# Designing a minibinder against ribosomal silencing factor RsfS

Target, bacterial RsfS: MREQAIDTQEQARLAFEACIDKKGQDIRLLGVGDLTIVAEYFVICTALSPQQARGIAEAVRHTLKEKCGRLPLAIEGGDSGWWVLVDYGDFICHIFLEEARQYYAIEQTWADARELAKFDARLLRKAE

Starting binder: SKAEAREVLKEKAKKLRRLKGKEKKEAGEVLEALSGLSPDDIAARDKVVDASDLSEDVKDIIRQIHDQARKLGPEEFKKVLGELAFVLMAAQ

This is the structural model for those sequences.
Amino acid sequence: MREQAIDTQEQARLAFEACIDKKGQDIRLLGVGDLTIVAEYFVICTALSPQQARGIAEAVRHTLKEKCGRLPLAIEGGDSGWWVLVDYGDFICHIFLEEARQYYAIEQTWADARELAKFDARLLRKAE
Amino acid sequence: SKAEAREVLKEKAKKLRRLKGKEKKEAGEVLEALSGLSPDDIAARDKVVDASDLSEDVKDIIRQIHDQARKLGPEEFKKVLGELAFVLMAAQ
């Protein structure tokens, strides 16, 4: 029997949603497959503390395992919580402290990437 | 073809991304160094790779990545190796 595989974009979207559920800040889902061979999608998220960064990474891992049966190729940076990377091969989830996000300038490097989704809690409060 | 080279690059890159710790960082450093060389300078490639403290399996993967990346032309060669190096050294 052939199971219908959840496609990579939907998997990346689930990771994006896990970041929202754990109250990550300034969360973006980028299509990068036409710009690099490294991945098809990036999920980029800001955490307010190392503890939150680790919690977000665990939520991503849990969600992908439970909904897709997917395990990451690697998780890096969990000890420090400065920059936590959850690498699924075809997409990568980057969880940064704000200072790290500024330092590595990921969005400037990928400014030409297609933005597939964005979540910013400040925009929701303005809609009050 | 270039499309075939990119597909092989994606698969080989995933093998390096499974590495852990110091070996993953060193693989990134080697790829970064290779990105600064002429794609056609195989002797320089081998000198850099052979000087590393990487396992022979990882060295072979890096040579294969270099072989495929040089098929893409000099600009894409540098970009691909640099981007992969960045990911390997990330969060270190």

All structures and binding effects here come from computation, not measurement.

## Glu76 to Lys, Ala90 to Phe

Problem: In the starting binder's fifth helix, Glu76 makes no steady contact and Ala90 packs against target Trp83. What happens with Lys and Phe, respectively?

Solution: The design ranks far worse. Lys76 stays unengaged and Phe90 still meets Trp83, but binder Ala91 loses that ring. Crowding is plausible, though neither mutation is isolated.

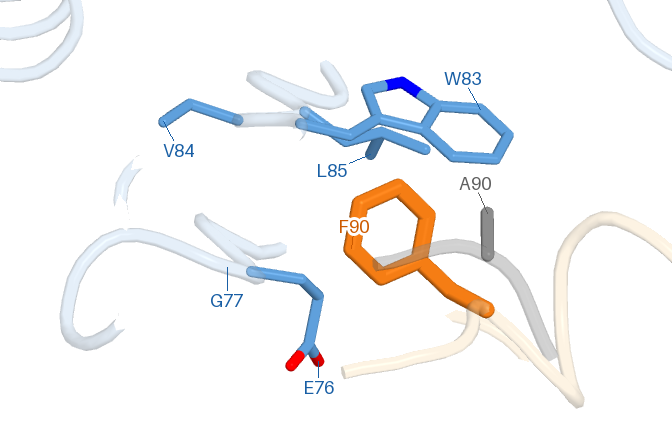
Ala90 to Phe near target Trp83 and Leu85, with the old side chain gray, the new orange and target residues blue. Dashes in these pictures mark polar contacts in a single prediction; the description keeps to bonds found in a majority of the models.

## Lys79 to Gln, Leu84 to Met, Ala91 to Glu

Problem: Binder Lys79 hydrogen-bonds to target Leu35's backbone, Leu84 grazes target Val38, and Ala91 rests on target Glu76 and Trp83. How do Gln, Met and Glu fare?

Solution: They rank far worse, with no reliable pose. Glu91 might repel target Glu76, but any of the three could contribute.

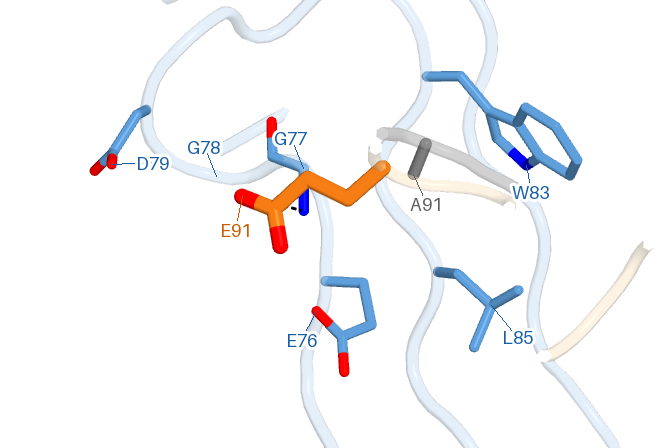
Ala91 to Glu near target Glu76 and Trp83.

## Ala91 to Pro

Problem: Binder Ala91, just past the fifth helix, touches target Glu76 and Trp83. What does Pro do here?

Solution: This design ranks worse. Pro keeps the same partners, so contacts leave the drop unexplained.

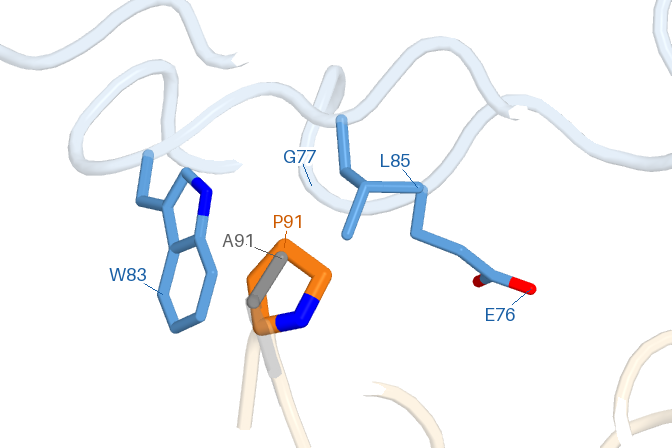
Ala91 to Pro near target Glu76 and Trp83.

## Val80 to Ser

Problem: Binder Val80 packs against Ile37 in a target loop. Does switching to Ser matter?

Solution: The ranking is about the same, and Val stays. Ser barely reaches Ile37, suggesting that Val's packing contributes little.

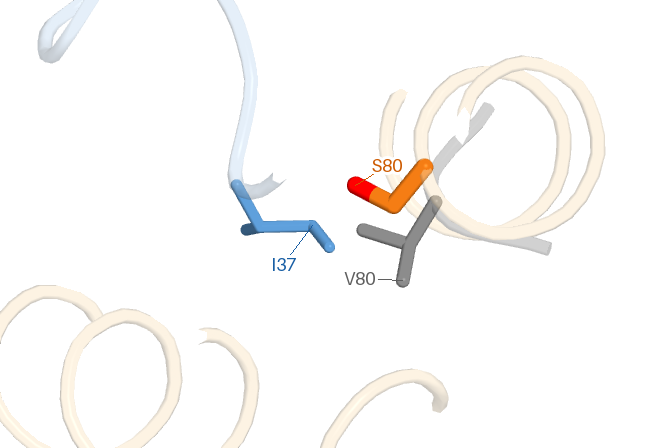
Val80 to Ser beside target Ile37.

## Gln92 to Arg

Problem: The binder's last residue, Gln92, brushes target Glu76. What follows from Arg?

Solution: The ranking hardly moves, and Gln stays. Arg finds no steady partner, perhaps because chain ends are mobile. Binder Ala91 loses target Trp83 at no evident cost.

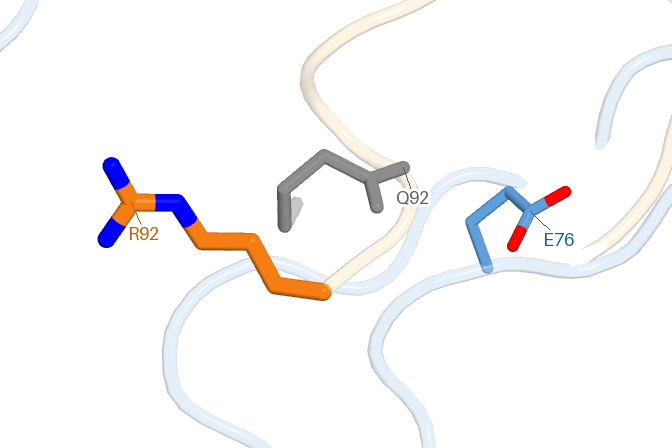
Gln92 to Arg near target Glu76.

## Lys24 to Glu

Problem: Lys24, in the binder's second helix, forms a salt bridge with target Glu76. What if it becomes Glu?

Solution: The result ranks far worse and lacks a dependable pose. Reversing the charge probably turns attraction into repulsion.

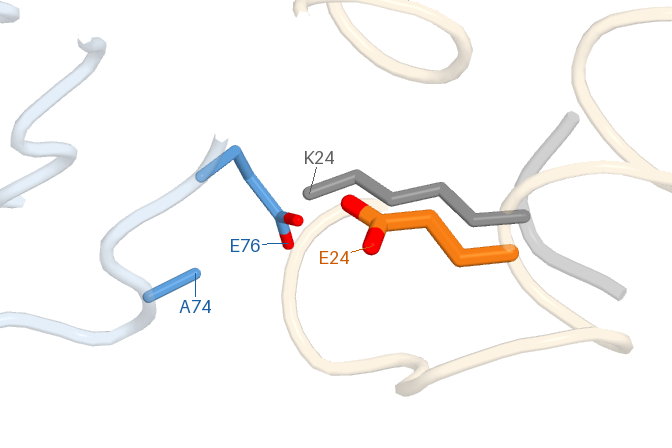
Lys24 to Glu near target Ala74 and Glu76.

## Ala90 to Gly

Problem: Binder Ala90 sets its methyl group against target Trp83. How does Gly compare?

Solution: It ranks worse. Gly only skims target Trp83 and Tyr104, and may also loosen the helix.

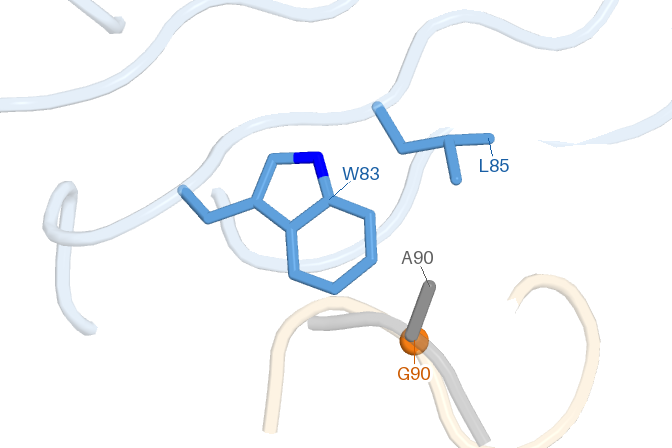
Ala90 to Gly near target Trp83 and Leu85.

## Lys24 to Met, Ala91 to Leu, Gln92 to Met

Problem: Binder Lys24 pairs with target Glu76, Gln92 grazes it, and Ala91 touches both it and target Trp83. What if Lys24 and Gln92 become Met, and Ala91 Leu?

Solution: The combination ranks far worse, without a trustworthy pose. Met24 cannot form the salt bridge, a plausible cause that is not isolated here.

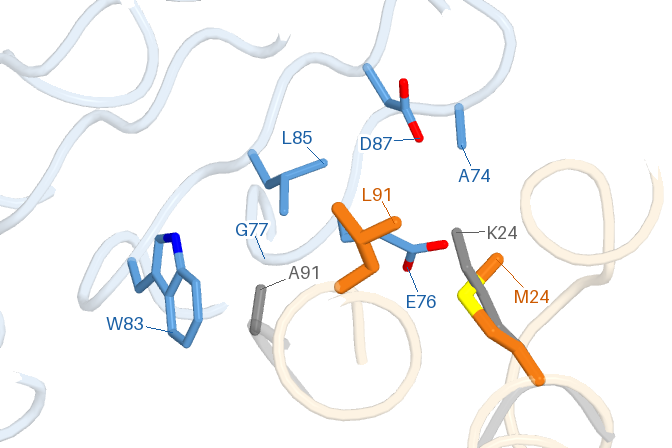
Ala91 to Leu and Lys24 to Met near target Glu76 and Trp83, with the variant overlaid on the earlier design's pose.

## Lys14 to Asp

Problem: Lys14, in the binder's first helix, packs on target Leu73 and Gly89 and pairs with target Asp90. What does Asp change?

Solution: The design ranks far worse. Asp14 retains only a faint touch on Leu73, apparently lacking both the reach and the charge this site favors.

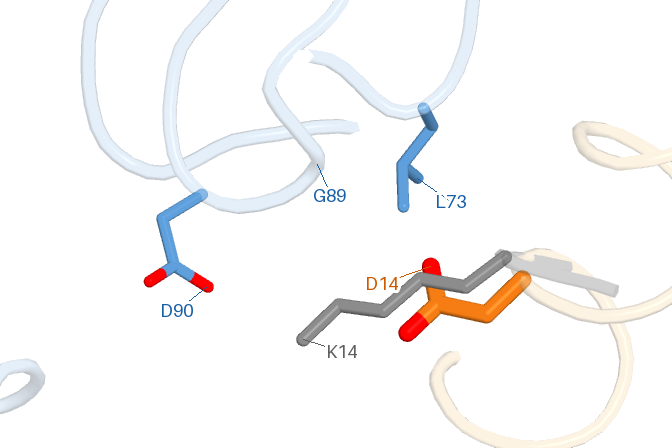
Lys14 to Asp near target Leu73, Gly89 and Asp90.

## Ala90 to Val

Problem: Binder Ala90 lies against target Trp83. How does branched Val fare?

Solution: Val ranks worse. It still packs on Trp83, while binder Ala91 loses that contact. With Gly also worse, Ala seems to balance size and helix preference.

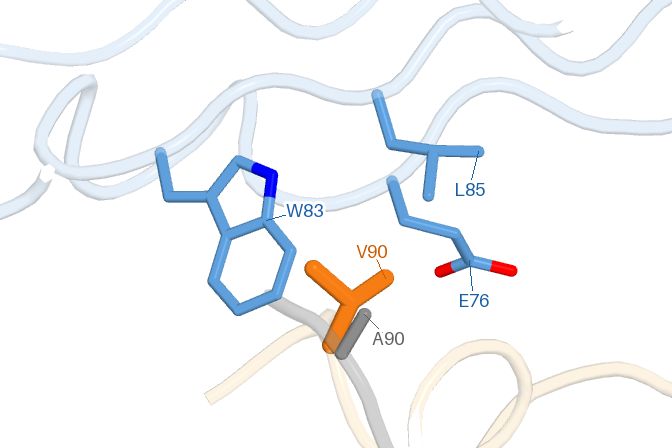
Ala90 to Val near target Trp83 and Leu85.

## Val87 to Lys, Ala90 to Phe, Ala91 to His

Problem: Binder Val87 packs on target Val38 and Ile92, Ala90 on target Trp83, and Ala91 on Trp83 and target Glu76. What do Lys, Phe and His bring?

Solution: Together they rank far worse, and the pose is uncertain. A charge among nonpolar residues or added bulk near Trp83 could be responsible.

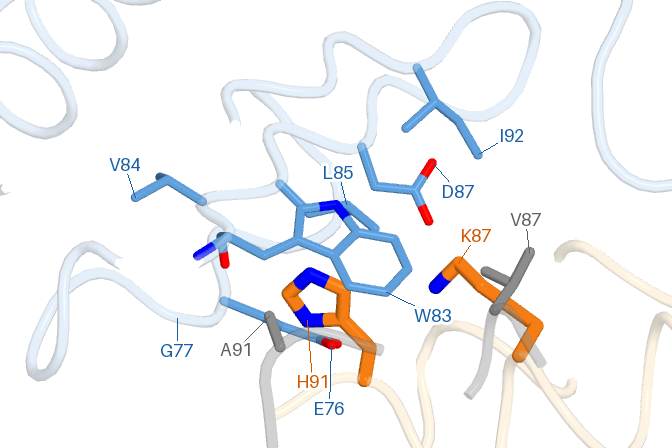
Ala91 to His and Val87 to Lys near target Trp83, Leu85 and Ile92.

## Val87 to Ile

Problem: Binder Val87 sits against target Val38 and Ile92. What comes of Ile, one carbon larger?

Solution: This design ranks far better and becomes the running best. The partners are unchanged, so the inference is that Ile fills this hydrophobic patch more fully.

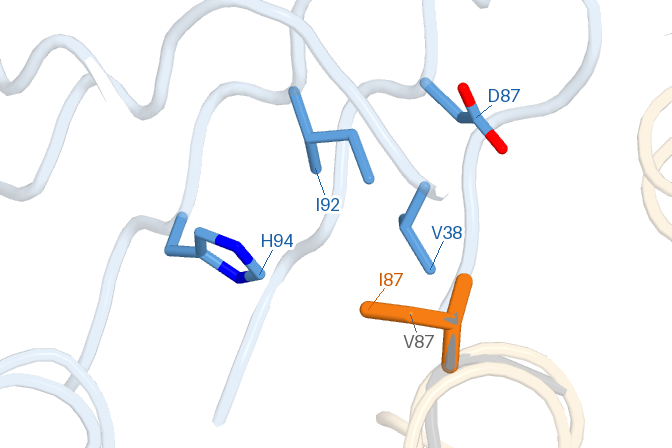
Val87 to Ile near target Val38 and Ile92.

## Lys10 to Leu, Lys24 to Ser

Problem: Binder Lys10 packs on target Ile37 and pairs with target Glu40, while Lys24 pairs with target Glu76. What happens with Leu and Ser?

Solution: Against the running best, the pair ranks far worse, with no reliable pose. Neither replacement can form a salt bridge, though their separate costs are unknown.

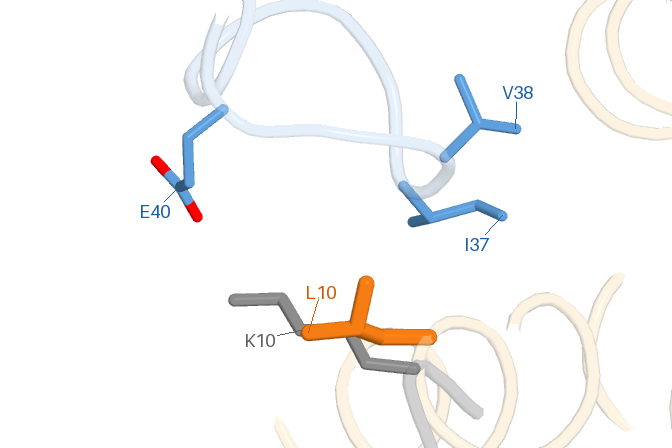
Lys10 to Leu near target Ile37 and Glu40.

## Arg6 to Phe, Val80 to Gln, Glu83 to Asp

Problem: Binder Arg6 and Val80 pack on target Ile37, and Glu83 hydrogen-bonds to target Thr36 and touches target Trp110. How do Phe, Gln and Asp compare?

Solution: They rank better, and all three enter the running best. Phe6 covers Thr36 and Ile37, Gln80 hydrogen-bonds to the backbone of target Leu35 and Ile37, and Asp83 keeps Glu's partners. A closer grip on this loop may explain the shared gain.

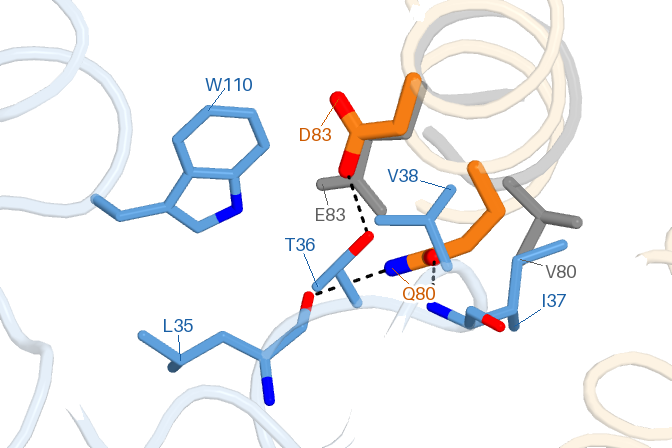
Glu83 to Asp and Val80 to Gln near target Leu35, Thr36, Ile37 and Trp110.

## Met89 to Ile, Ala91 to Pro

Problem: Binder Met89 has no steady target contact, and Ala91 touches target Glu76 and Trp83. What do Ile and Pro do together?

Solution: The design ranks better, and both join the running best. Ile89 remains unengaged, while Pro91 adds target Leu85 and binder Ile87 loses target Ile92. Pro alone ranked worse earlier, so the gain may depend on Ile89 or the intervening mutations.

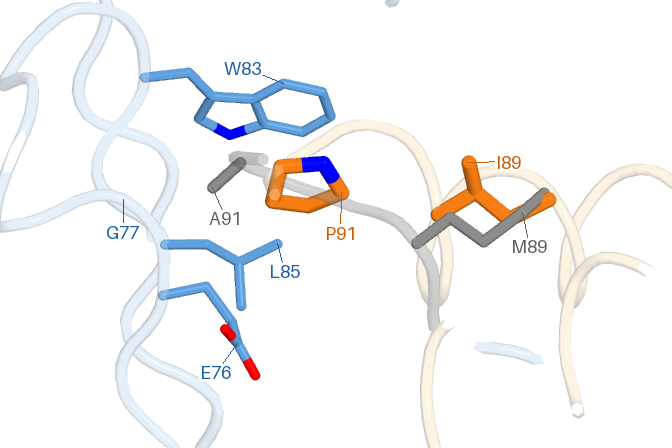
Ala91 to Pro and Met89 to Ile, with target Glu76, Trp83 and Leu85.

## Arg17 to Asp, Lys24 to Leu

Problem: Binder Arg17 pairs with target Asp87 and hydrogen-bonds to the backbone of target Val38 and Gly89, while Lys24 pairs with target Glu76. What follows from Asp and Leu?

Solution: The result ranks far worse than the running best. Asp17 loses those bonds and sits near like-charged Asp87, while Leu24 merely packs on Glu76. Both lost charge pairs probably matter.

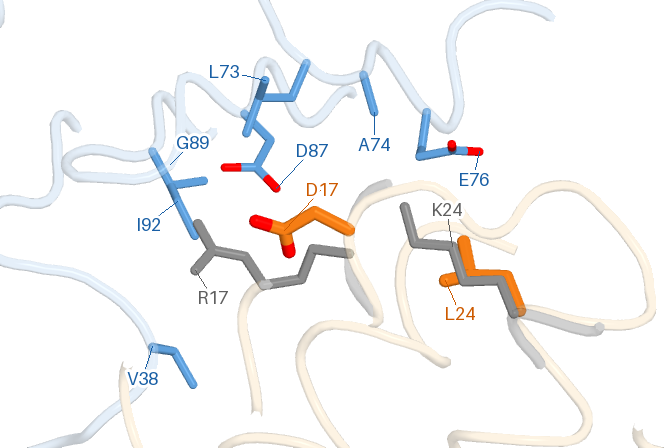
Arg17 to Asp and Lys24 to Leu near target Val38, Glu76, Asp87 and Gly89.

## Phe6 to Gln, Lys14 to Arg, Phe86 to Leu

Problem: Binder Phe6 covers target Leu35 through Ile37, Lys14 pairs with target Asp90, and Phe86 packs on target Trp83, Tyr104 and Ile106. How do Gln, Arg and Leu fare?

Solution: This set ranks far worse. Gln6 keeps only Ile37, Arg14 retains the salt bridge but loses target Leu73, and Leu86 misses Ile106. Reduced packing is a likely cause, though no mutation can be singled out.

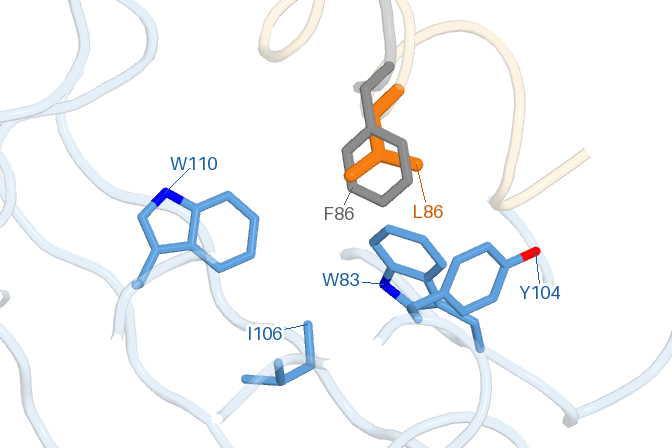
Phe86 to Leu near target Trp83, Tyr104 and Ile106.

## The final design

The overall best carries Phe6, Gln80, Asp83, Ile87, Ile89 and Pro91. It ranks far better than the start, with a confidently predicted interface.

Final binder: SKAEAFEVLKEKAKKLRRLKGKEKKEAGEVLEALSGLSPDDIAARDKVVDASDLSEDVKDIIRQIHDQARKLGPEEFKKQLGDLAFILIAPQ

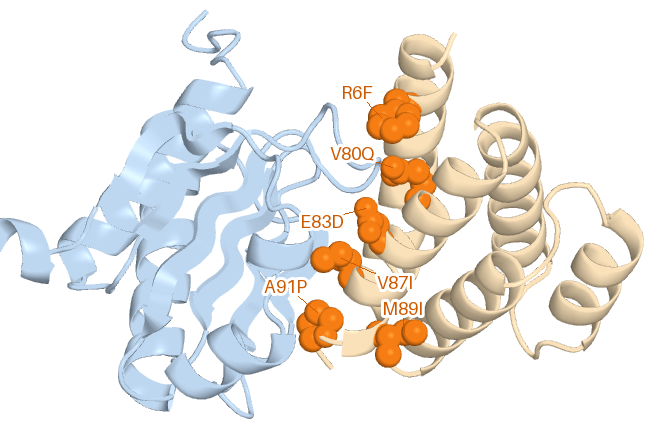
The final complex, with the target pale blue, the binder pale orange and side chains that differ from the start as orange spheres.

## What RsfS wants from a binder

The predictions favor positive side chains facing the target's acids: binder Lys10 at Glu40, Lys14 at Asp90, Arg17 at Asp87 and Lys24 at Glu76. Single mutations support this at positions 14 and 24.

They also favor well-fitted hydrophobic residues. Binder Ile87, against target Val38 and Leu85, gives the clearest gain. Binder Phe86 and small Ala90 meet target Trp83 and Tyr104, while Pro91 suits only some settings. Along the target's Leu35 to Ile37 loop, the favored combination is binder Phe6 for packing, with Lys79, Gln80 and Asp83 for hydrogen bonds.

The predictions argue against removing or reversing the positive charges and against shrinking or enlarging binder Ala90. Less certainly, they disfavor a charge at binder position 87 or a smaller side chain at 86.